What might make an antibody grip a cyanobacterial transcriptional regulator?

What is the target? It is a transcriptional regulator, or perhaps one domain of it, from the cyanobacteria (Cyanophyceae). Target sequence: MNNSNAYIELLKSFPPRPITVESELIATQETSDSLLDKGELTPDECDYLNLLGMLVYEYEQTLEPIPDIYGVELLNALI

Where does the antibody sit? The modelled site lies mostly on helices, running from Glu22 to Ile69, with Leu41 and Glu64 in loops. It mixes greasy residues such as Leu36 and Leu49 with acids such as Asp33, Asp37 and Glu60.

What is the binder? It is an antibody Fv, a heavy and a light variable domain, numbered sequentially along each chain rather than by an antibody scheme. Starting sequence: VH: QVQLVQSGAEVKKPGSSVKVSCKASGYSSAYYKMHWVRQAPGQGLEWIGYIYAYSGSTEYNQKFKDKATITADESTNTAYMELSSLRSEDTAVYYCARAVLFNDYWGQGTLVTVSS VL: DIQMTQSPSTLSASVGDRVTITCSASSSVYFLHWYQQKPGKAPKLLIYTASNRASGVPARFSGSGSGTEFTLTISSLQPDDFATYYCHQYYSLPWTFGQGTKVEVK

Predicted structure:
């Protein structure tokens, strides 16, 4: 269990919250991307990214993602 | 519903250029990185780069930094990738993809064929 | 760059077989995904972050592993599962893919 000071400081720097509006999505993704672009992540940073990713994933479920991604042929048929 | 629709197949001569489009619908594409990935015939997948249109930030795989230029037009919700100085080795299917950490959407692919 | 190496490159199997595909990373990765691709179609996400099934993916698909060694398992191969499978590290730029494993009918 990683309850180190470093993990707590990540939580303080950008407190994760359920995403309900686009501005929250943007902030959460930019925080995630900043860490991913930095690279060479610590275990605490990986845990924090996993948390942020779960929040984005939950938000994306409300946008009606298509479970079947074989849409190439369907899209061609609709055009 | 999230969809990525790419422009149609292209046949090009060596030395020319091509610009592939990727129009997003069902979400505001400016707030998500749009990635480009290629797949040469019978080969695996190679990451080319991305654009984050909100900031204008781009990143490129070093292999493609002199080959590809990725841009976006927020007003049309469309990303573009231009390939320059085409060679036969550039023949491939090119995909756009919106990838977030645990979820992604892919365009249908655009075949670019480079032949004399 | 983190190199991703898959084994085997090609696998001949029959319906009902247990299929195991491995992916080795040249250095530790945390975010490792598995994709399925059928001819003429875009890749489809099967497993995210090593072991989590994406929405709508049948329970016969499972992923395991961490660090540098990862495994995709199909517990009982079905006709719909003949395809090419790729591992993908979503951890460090440039994002890299394994060379693919083609699962074909025996």

How is it known what each change does? Every structure and every binding outcome here is computed, not measured. The starting design has no pose the modelling trusts, so its contacts are unknown. Each candidate is compared with the incumbent, the best design so far, which at first is this starting design.

True or false: combining heavy Y31A, Y32L and F102G boosts the binder's affinity for the target.
Result: False; affinity is predicted to go down, and the incumbent stays. Tyr31 and Tyr32 sit in CDR-H1 and Phe102 in CDR-H3. Neither version has a trustworthy pose, so no contact can be compared. All three mutations remove an aromatic ring, which may be the trouble, but the share of each is unknown.

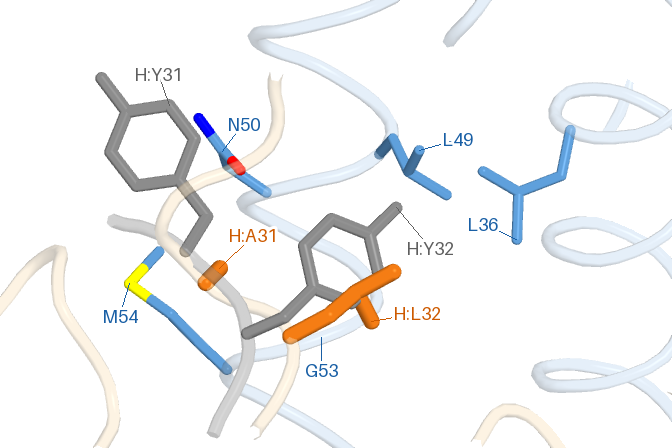
Heavy Y31A and Y32L near the target's Leu36, Leu49, Asn50, Gly53 and Met54, with old side chains gray, new ones orange, target residues blue, and the old binder laid onto the new pose. Here and below, any dashes link polar atoms that lie close in one sampled model; the text follows the consensus of the predictions, so the two can differ.

Would you kindly tell me whether the heavy Y32D candidate binds more tightly or more loosely than the incumbent?
Result: More loosely, by prediction, so Tyr32 stays. This CDR-H1 position has no reliable contacts before or after the mutation. A likely reason is charge: aspartate is negative, and so is much of the target's site.

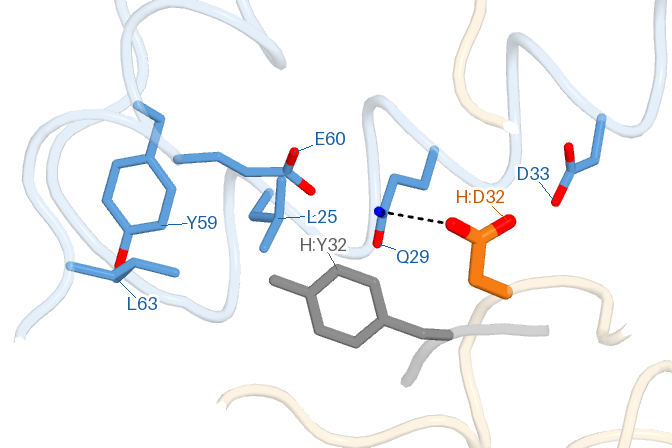
Heavy Y32D with the target's Leu25, Gln29, Asp33, Tyr59, Glu60 and Leu63.

Does binding survive heavy L101S intact?
Result: No, it is expected to weaken, and the incumbent keeps Leu101. The residue is in CDR-H3, and neither version is placed with confidence. Serine is smaller and more polar than leucine, so it probably offers less to a greasy surface.

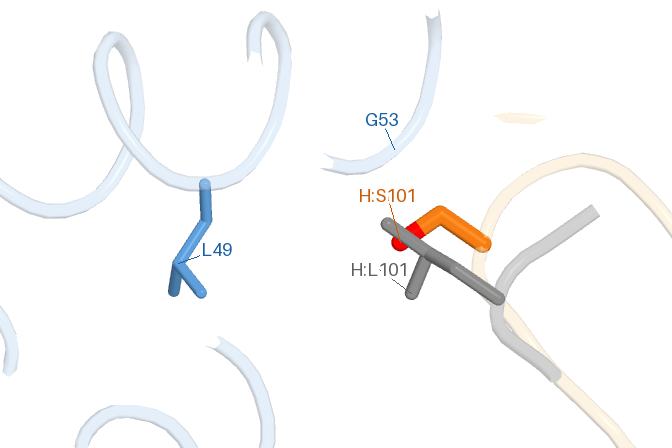
Heavy L101S with the target's Leu49 and Gly53.

True or false: heavy Y52L boosts the binder's affinity for the target.
Result: False; predicted affinity stays about level, and the incumbent is unchanged. Tyr52 belongs to CDR-H2. With no dependable pose on either side, the contacts cannot say why leucine is tolerated in place of a tyrosine.

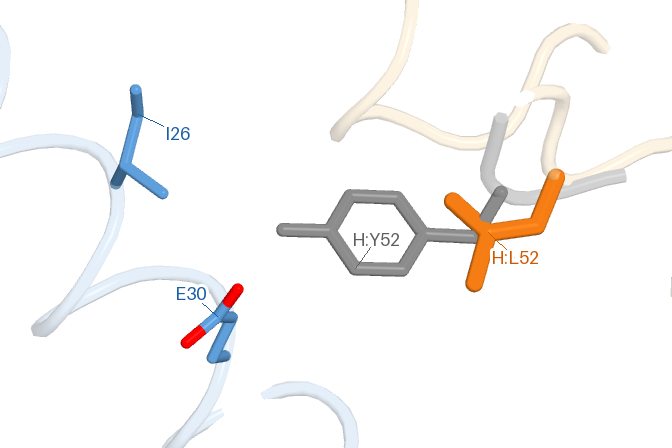
Heavy Y52L with the target's Ile26 and Glu30.

How does the candidate carrying heavy Y32F, heavy K33R and light Y30S compare with the incumbent: tighter, looser or equal?
Result: About equal, the prediction says, so none of the three is kept. The new pose is a confident one. In CDR-H1, heavy Phe32 rests against the target's Leu25, Gln29 and Val56, while heavy Arg33 forms salt bridges with Asp33 and Asp37. In CDR-L1, light Ser30 makes only a marginal contact with Cys46. The old contacts are unknown, and the grouping hides whether one mutation offsets another.

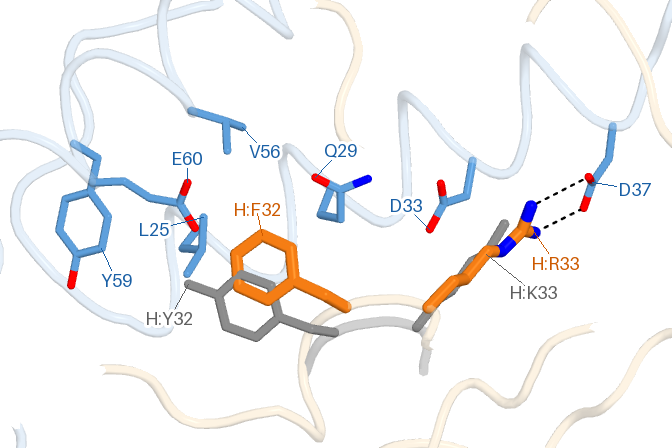
Heavy Y32F and K33R with the target's Leu25, Gln29, Asp33, Asp37, Val56, Tyr59 and Glu60.

Does binding survive heavy Y52W, heavy N103D and light L93F, made together?
Result: No, it is predicted to weaken, and the incumbent stands. The mutations fall in CDR-H2, CDR-H3 and CDR-L3, and none has a reliable contact before or after. The added negative charge at heavy 103 may fit an acidic site poorly, but the blame cannot be divided.

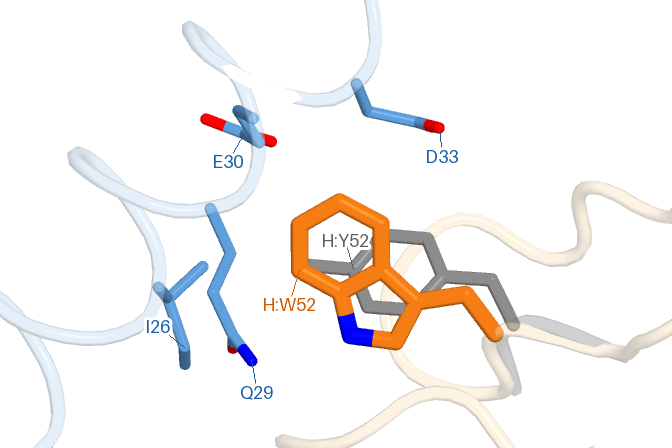
Heavy Y52W with the target's Ile26, Gln29, Glu30 and Asp33.

True or false: heavy L101I boosts the binder's affinity for the target.
Result: False; affinity is predicted to drop, and Leu101 remains in the incumbent. No trusted pose exists for either side chain in this CDR-H3 position. Isoleucine is as greasy as leucine but branches differently, so shape seems to matter here as well as greasiness.

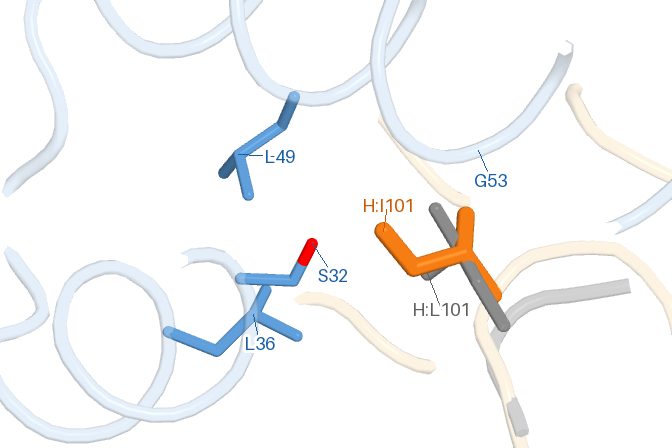
Heavy L101I with the target's Ser32, Leu36, Leu49 and Gly53.

Might I ask whether the heavy Y31W candidate holds the target more tightly or more loosely than the incumbent?
Result: More loosely, according to the prediction, so Tyr31 is retained. Contacts at this CDR-H1 position are unresolved in both versions. Tryptophan keeps an aromatic character but is bulkier than tyrosine, and that extra size may be hard to accommodate.

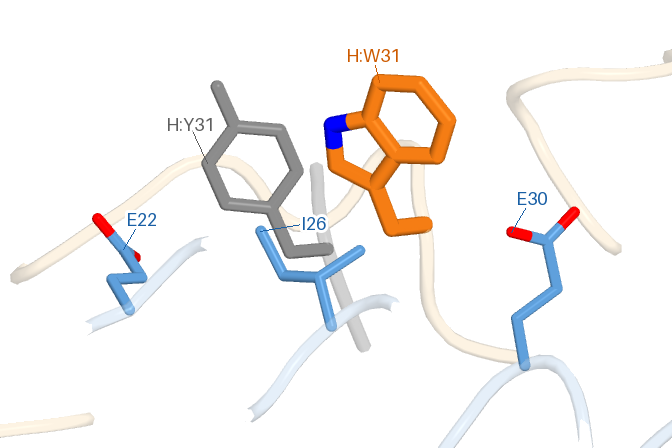
Heavy Y31W with the target's Glu22, Ile26 and Glu30.

Does binding survive heavy L101D intact?
Result: No, the model expects it to weaken, and the incumbent is unchanged. As before, this CDR-H3 residue lacks a dependable placement with either side chain. Aspartate swaps a greasy group for a negative charge, a probable handicap against a site that is both greasy and acidic.

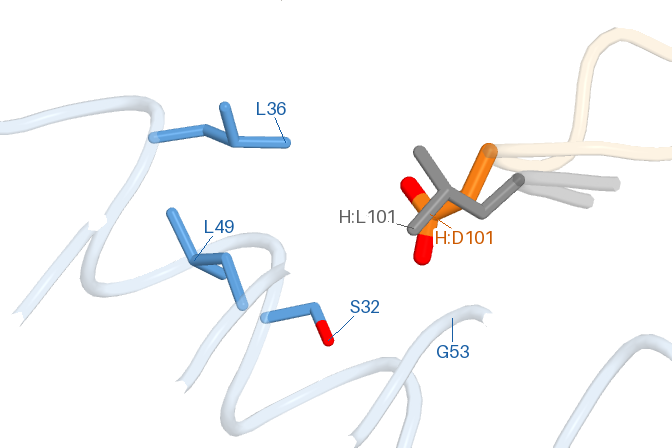
Heavy L101D with the target's Ser32, Leu36, Leu49 and Gly53.

True or false: light F31N boosts the binder's affinity for the target.
Result: False; affinity is predicted to fall, and light Phe31 stays. The residue lies in CDR-L1, and its contacts are not known with confidence before or after. Asparagine is polar and has no ring, so it likely gives up greasy packing.

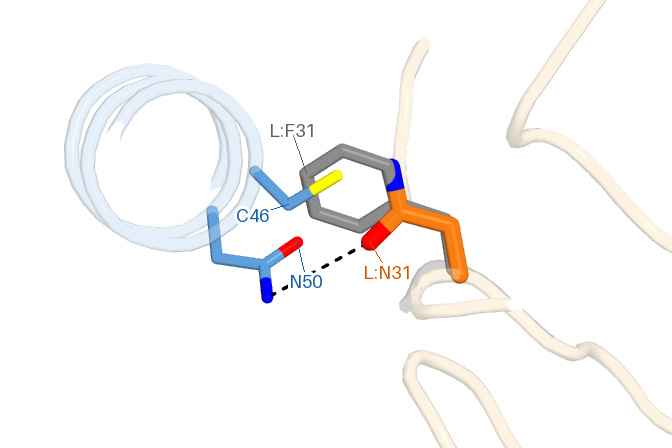
Light F31N with the target's Cys46 and Asn50, the old binder laid onto the new pose.

Is the candidate with heavy D104H, light F31Y and light L93Y a tighter binder than the incumbent, or a looser one?
Result: Neither; it is predicted to bind about as well, and the incumbent remains. The positions are in CDR-H3, CDR-L1 and CDR-L3, all without a reliable pose in either version. Tyrosine at light 31 keeps the aromatic ring, which may help that swap pass, though the three effects cannot be separated.

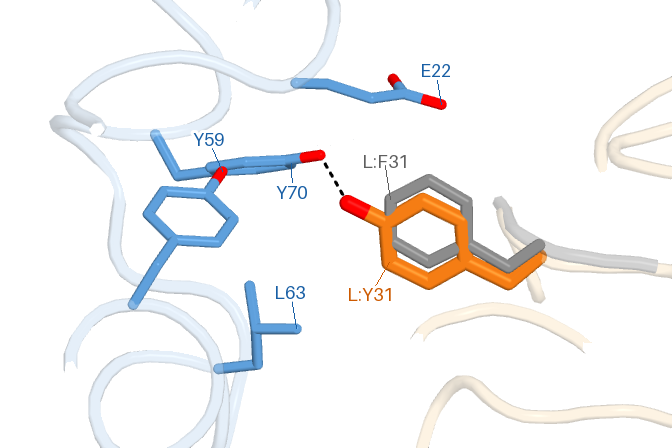
Light F31Y with the target's Glu22, Tyr59, Leu63 and Tyr70, the old binder laid onto the new pose.

Does binding survive heavy N103P intact?
Result: Yes, it is predicted to hold level, with no gain, so Asn103 stays in the incumbent. The old contacts of this CDR-H3 residue are unknown, and the new proline has no lasting contact with the target. That leaves the level result without an explanation at this position.

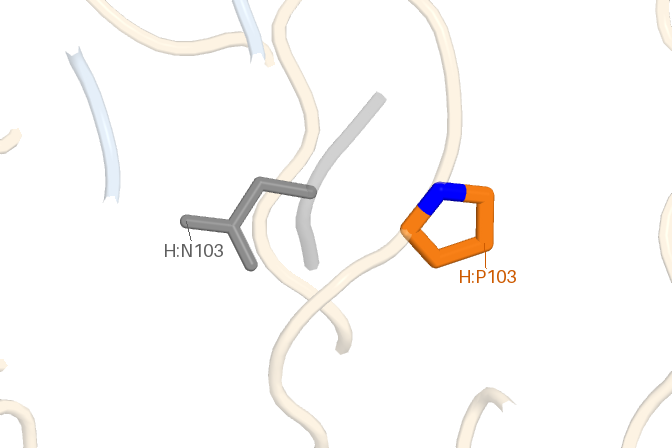
Heavy N103P, with no target residue close enough to be drawn and the old binder laid onto the new pose.

True or false: heavy K33H, L101N and F102N together boost the binder's affinity for the target.
Result: False; predicted affinity goes down, and the incumbent stands. One mutation is in CDR-H1 and two are in CDR-H3, with no trustworthy contacts before or after. Two greasy side chains become polar asparagines, a plausible cause, but the histidine cannot be cleared.

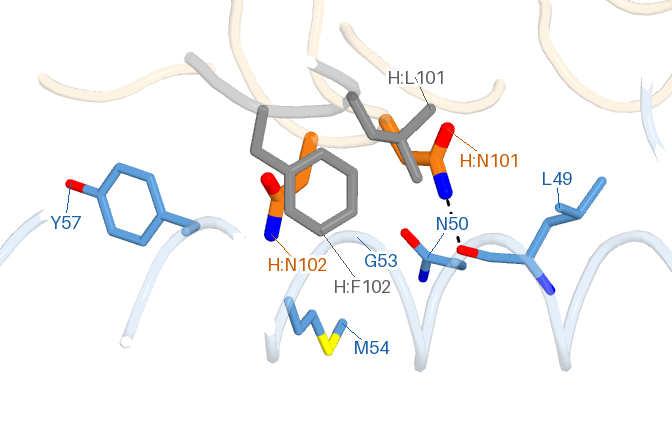
Heavy L101N and F102N with the target's Leu49, Asn50, Gly53, Met54 and Tyr57.

Would you be so kind as to say whether heavy K33R, on its own, makes the binder tighter or looser than the incumbent?
Result: Much tighter, by prediction, and this candidate becomes the new incumbent. The contacts of the old CDR-H1 lysine are unknown. The new heavy Arg33 packs against the target's Asp33 and forms salt bridges with Asp33 and Asp37. Lysine is positive too, so charge alone is not the answer; arginine's broader charged group is probably better at serving two acids at once.

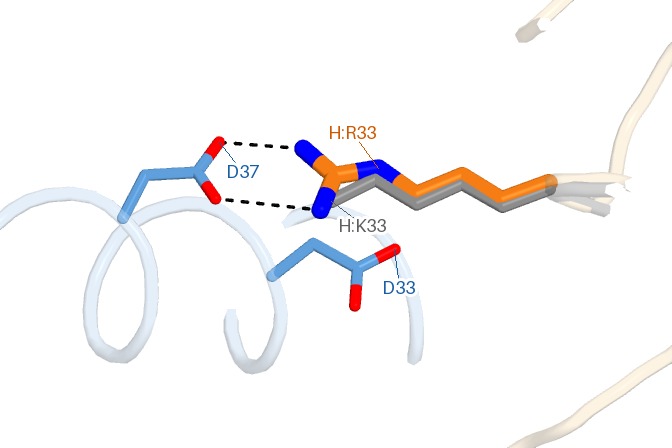
Heavy K33R with the target's Asp33 and Asp37, the old binder laid onto the new pose.

Does binding survive heavy F102L in this new incumbent?
Result: No, it is predicted to weaken greatly, so Phe102 stays. This CDR-H3 phenylalanine packs against the target's Asn50, Gly53, Met54 and Tyr57; with leucine, the confident pose is gone. Leucine is greasy but has no aromatic ring, which suggests that the ring itself counts.

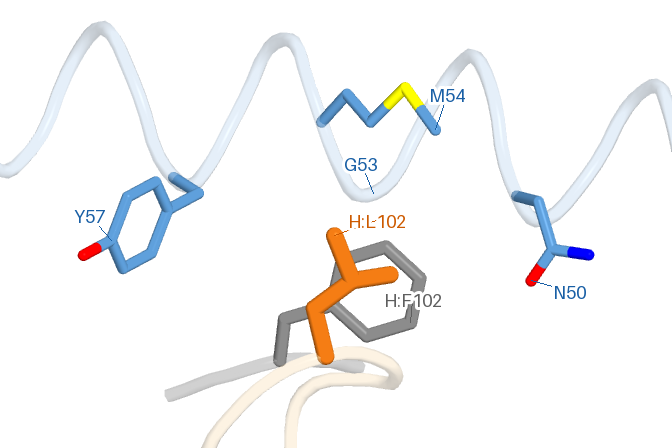
Heavy F102L with the target's Asn50, Gly53, Met54 and Tyr57.

True or false: light F31N, now tried in the arginine-bearing incumbent, boosts the binder's affinity for the target.
Result: False; affinity is predicted to fall far, and the incumbent keeps light Phe31. In CDR-L1 this ring packs against the target's Leu36 and Leu49, and the asparagine version loses the confident pose. A polar side chain is probably a poor partner for two leucines.

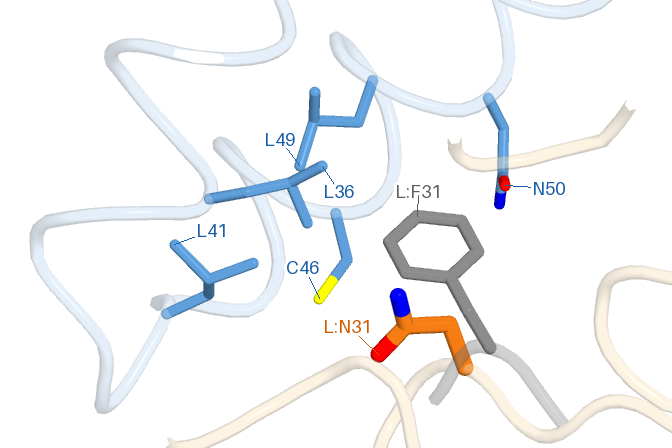
Light F31N with the target's Leu36, Leu41, Cys46, Leu49 and Asn50.

Does the heavy Y31A candidate bind the target more tightly or more loosely than the incumbent?
Result: More tightly, the prediction says, and it becomes the incumbent, carrying Ala31 alongside Arg33. The old CDR-H1 tyrosine packs against the target's Ile26; the alanine touches both Glu22 and Ile26, and heavy Ser28 gains a hydrogen bond to Glu22. The smaller side chain may let the loop sit closer.

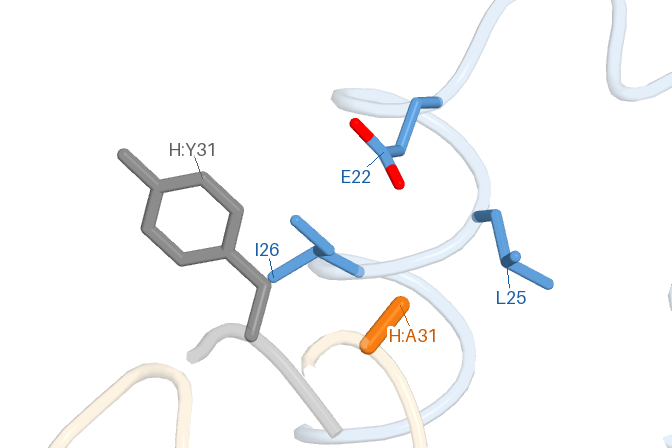
Heavy Y31A with the target's Glu22, Leu25 and Ile26.

Does binding survive heavy A99L, light R53L and light S92G, introduced together?
Result: Yes, and it is predicted to improve, so all three join the incumbent. Yet the mutated residues, in CDR-H3, CDR-L2 and CDR-L3, explain little. Heavy 99 and light 92 have no steady target contact before or after, and light Leu53 merely grazes Tyr57, where the arginine had no steady contact. The pose shifts: heavy Ser28, Ala30 and Ala31 gain packing on Glu22, Ile26 and Leu25 respectively, while heavy Tyr54 loses Ile26 and heavy Val100 loses Val56. Which mutation matters remains open.

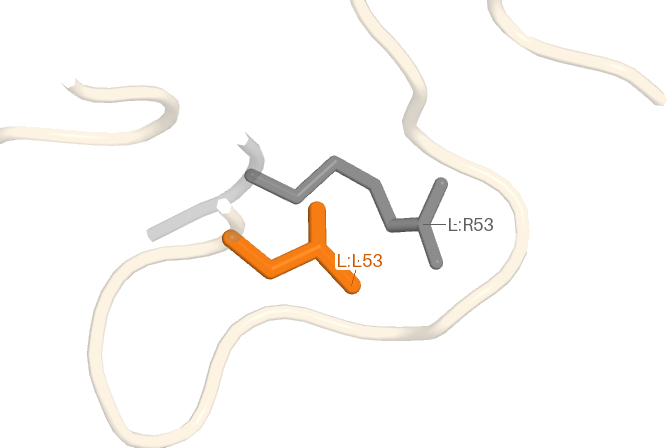
Light R53L, with no target residue close enough to be drawn.

Which design is the best overall? It is this last incumbent, carrying heavy K33R, Y31A and A99L with light R53L and S92G, and it is predicted to bind far better than the starting design. Final sequence: VH: QVQLVQSGAEVKKPGSSVKVSCKASGYSSAAYRMHWVRQAPGQGLEWIGYIYAYSGSTEYNQKFKDKATITADESTNTAYMELSSLRSEDTAVYYCARLVLFNDYWGQGTLVTVSS VL: DIQMTQSPSTLSASVGDRVTITCSASSSVYFLHWYQQKPGKAPKLLIYTASNLASGVPARFSGSGSGTEFTLTISSLQPDDFATYYCHQYYGLPWTFGQGTKVEVK

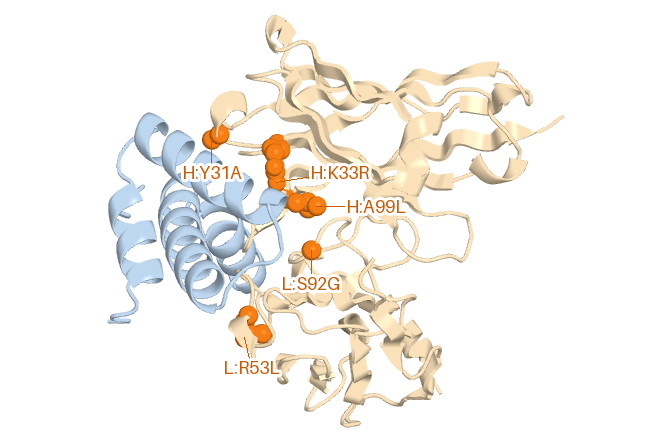
The whole final complex, with the target pale blue, the binder pale orange, and the side chains that differ from the start shown as orange spheres.

So what does this target want from a binder? The predictions favor a positive side chain facing its acids. Arginine at heavy 33 is the clearest case, pairing with Asp33 and Asp37; heavy Arg98, never varied, pairs with Glu60.

They also favor greasy and aromatic side chains in the middle of the site. Heavy Phe102 packs on Asn50, Gly53, Met54 and Tyr57, and even leucine is a poor substitute. Light Phe31 packs on Leu36 and Leu49; asparagine fails there twice, while tyrosine passes in a group. Heavy Leu101 meets the same two leucines, and serine, isoleucine and aspartate are each predicted to be worse.

At the edge, heavy 31 favors small alanine beside Leu25 and Ile26, with tryptophan predicted to be worse in the starting design. Heavy Tyr32 packs on Leu25 and Gln29 and hydrogen-bonds to Glu60; aspartate hurts there, while phenylalanine is tested only in a level group.

Where is there more freedom? Heavy Tyr52 and Asn103 hydrogen-bond to Glu30 and Glu60 in the final model, yet leucine and proline there leave predicted binding level in the starting design.

What is best avoided? The predictions advise against negative charge at heavy 32 and 101, polar replacements at heavy 101 and light 31, and loss of the ring at heavy 102.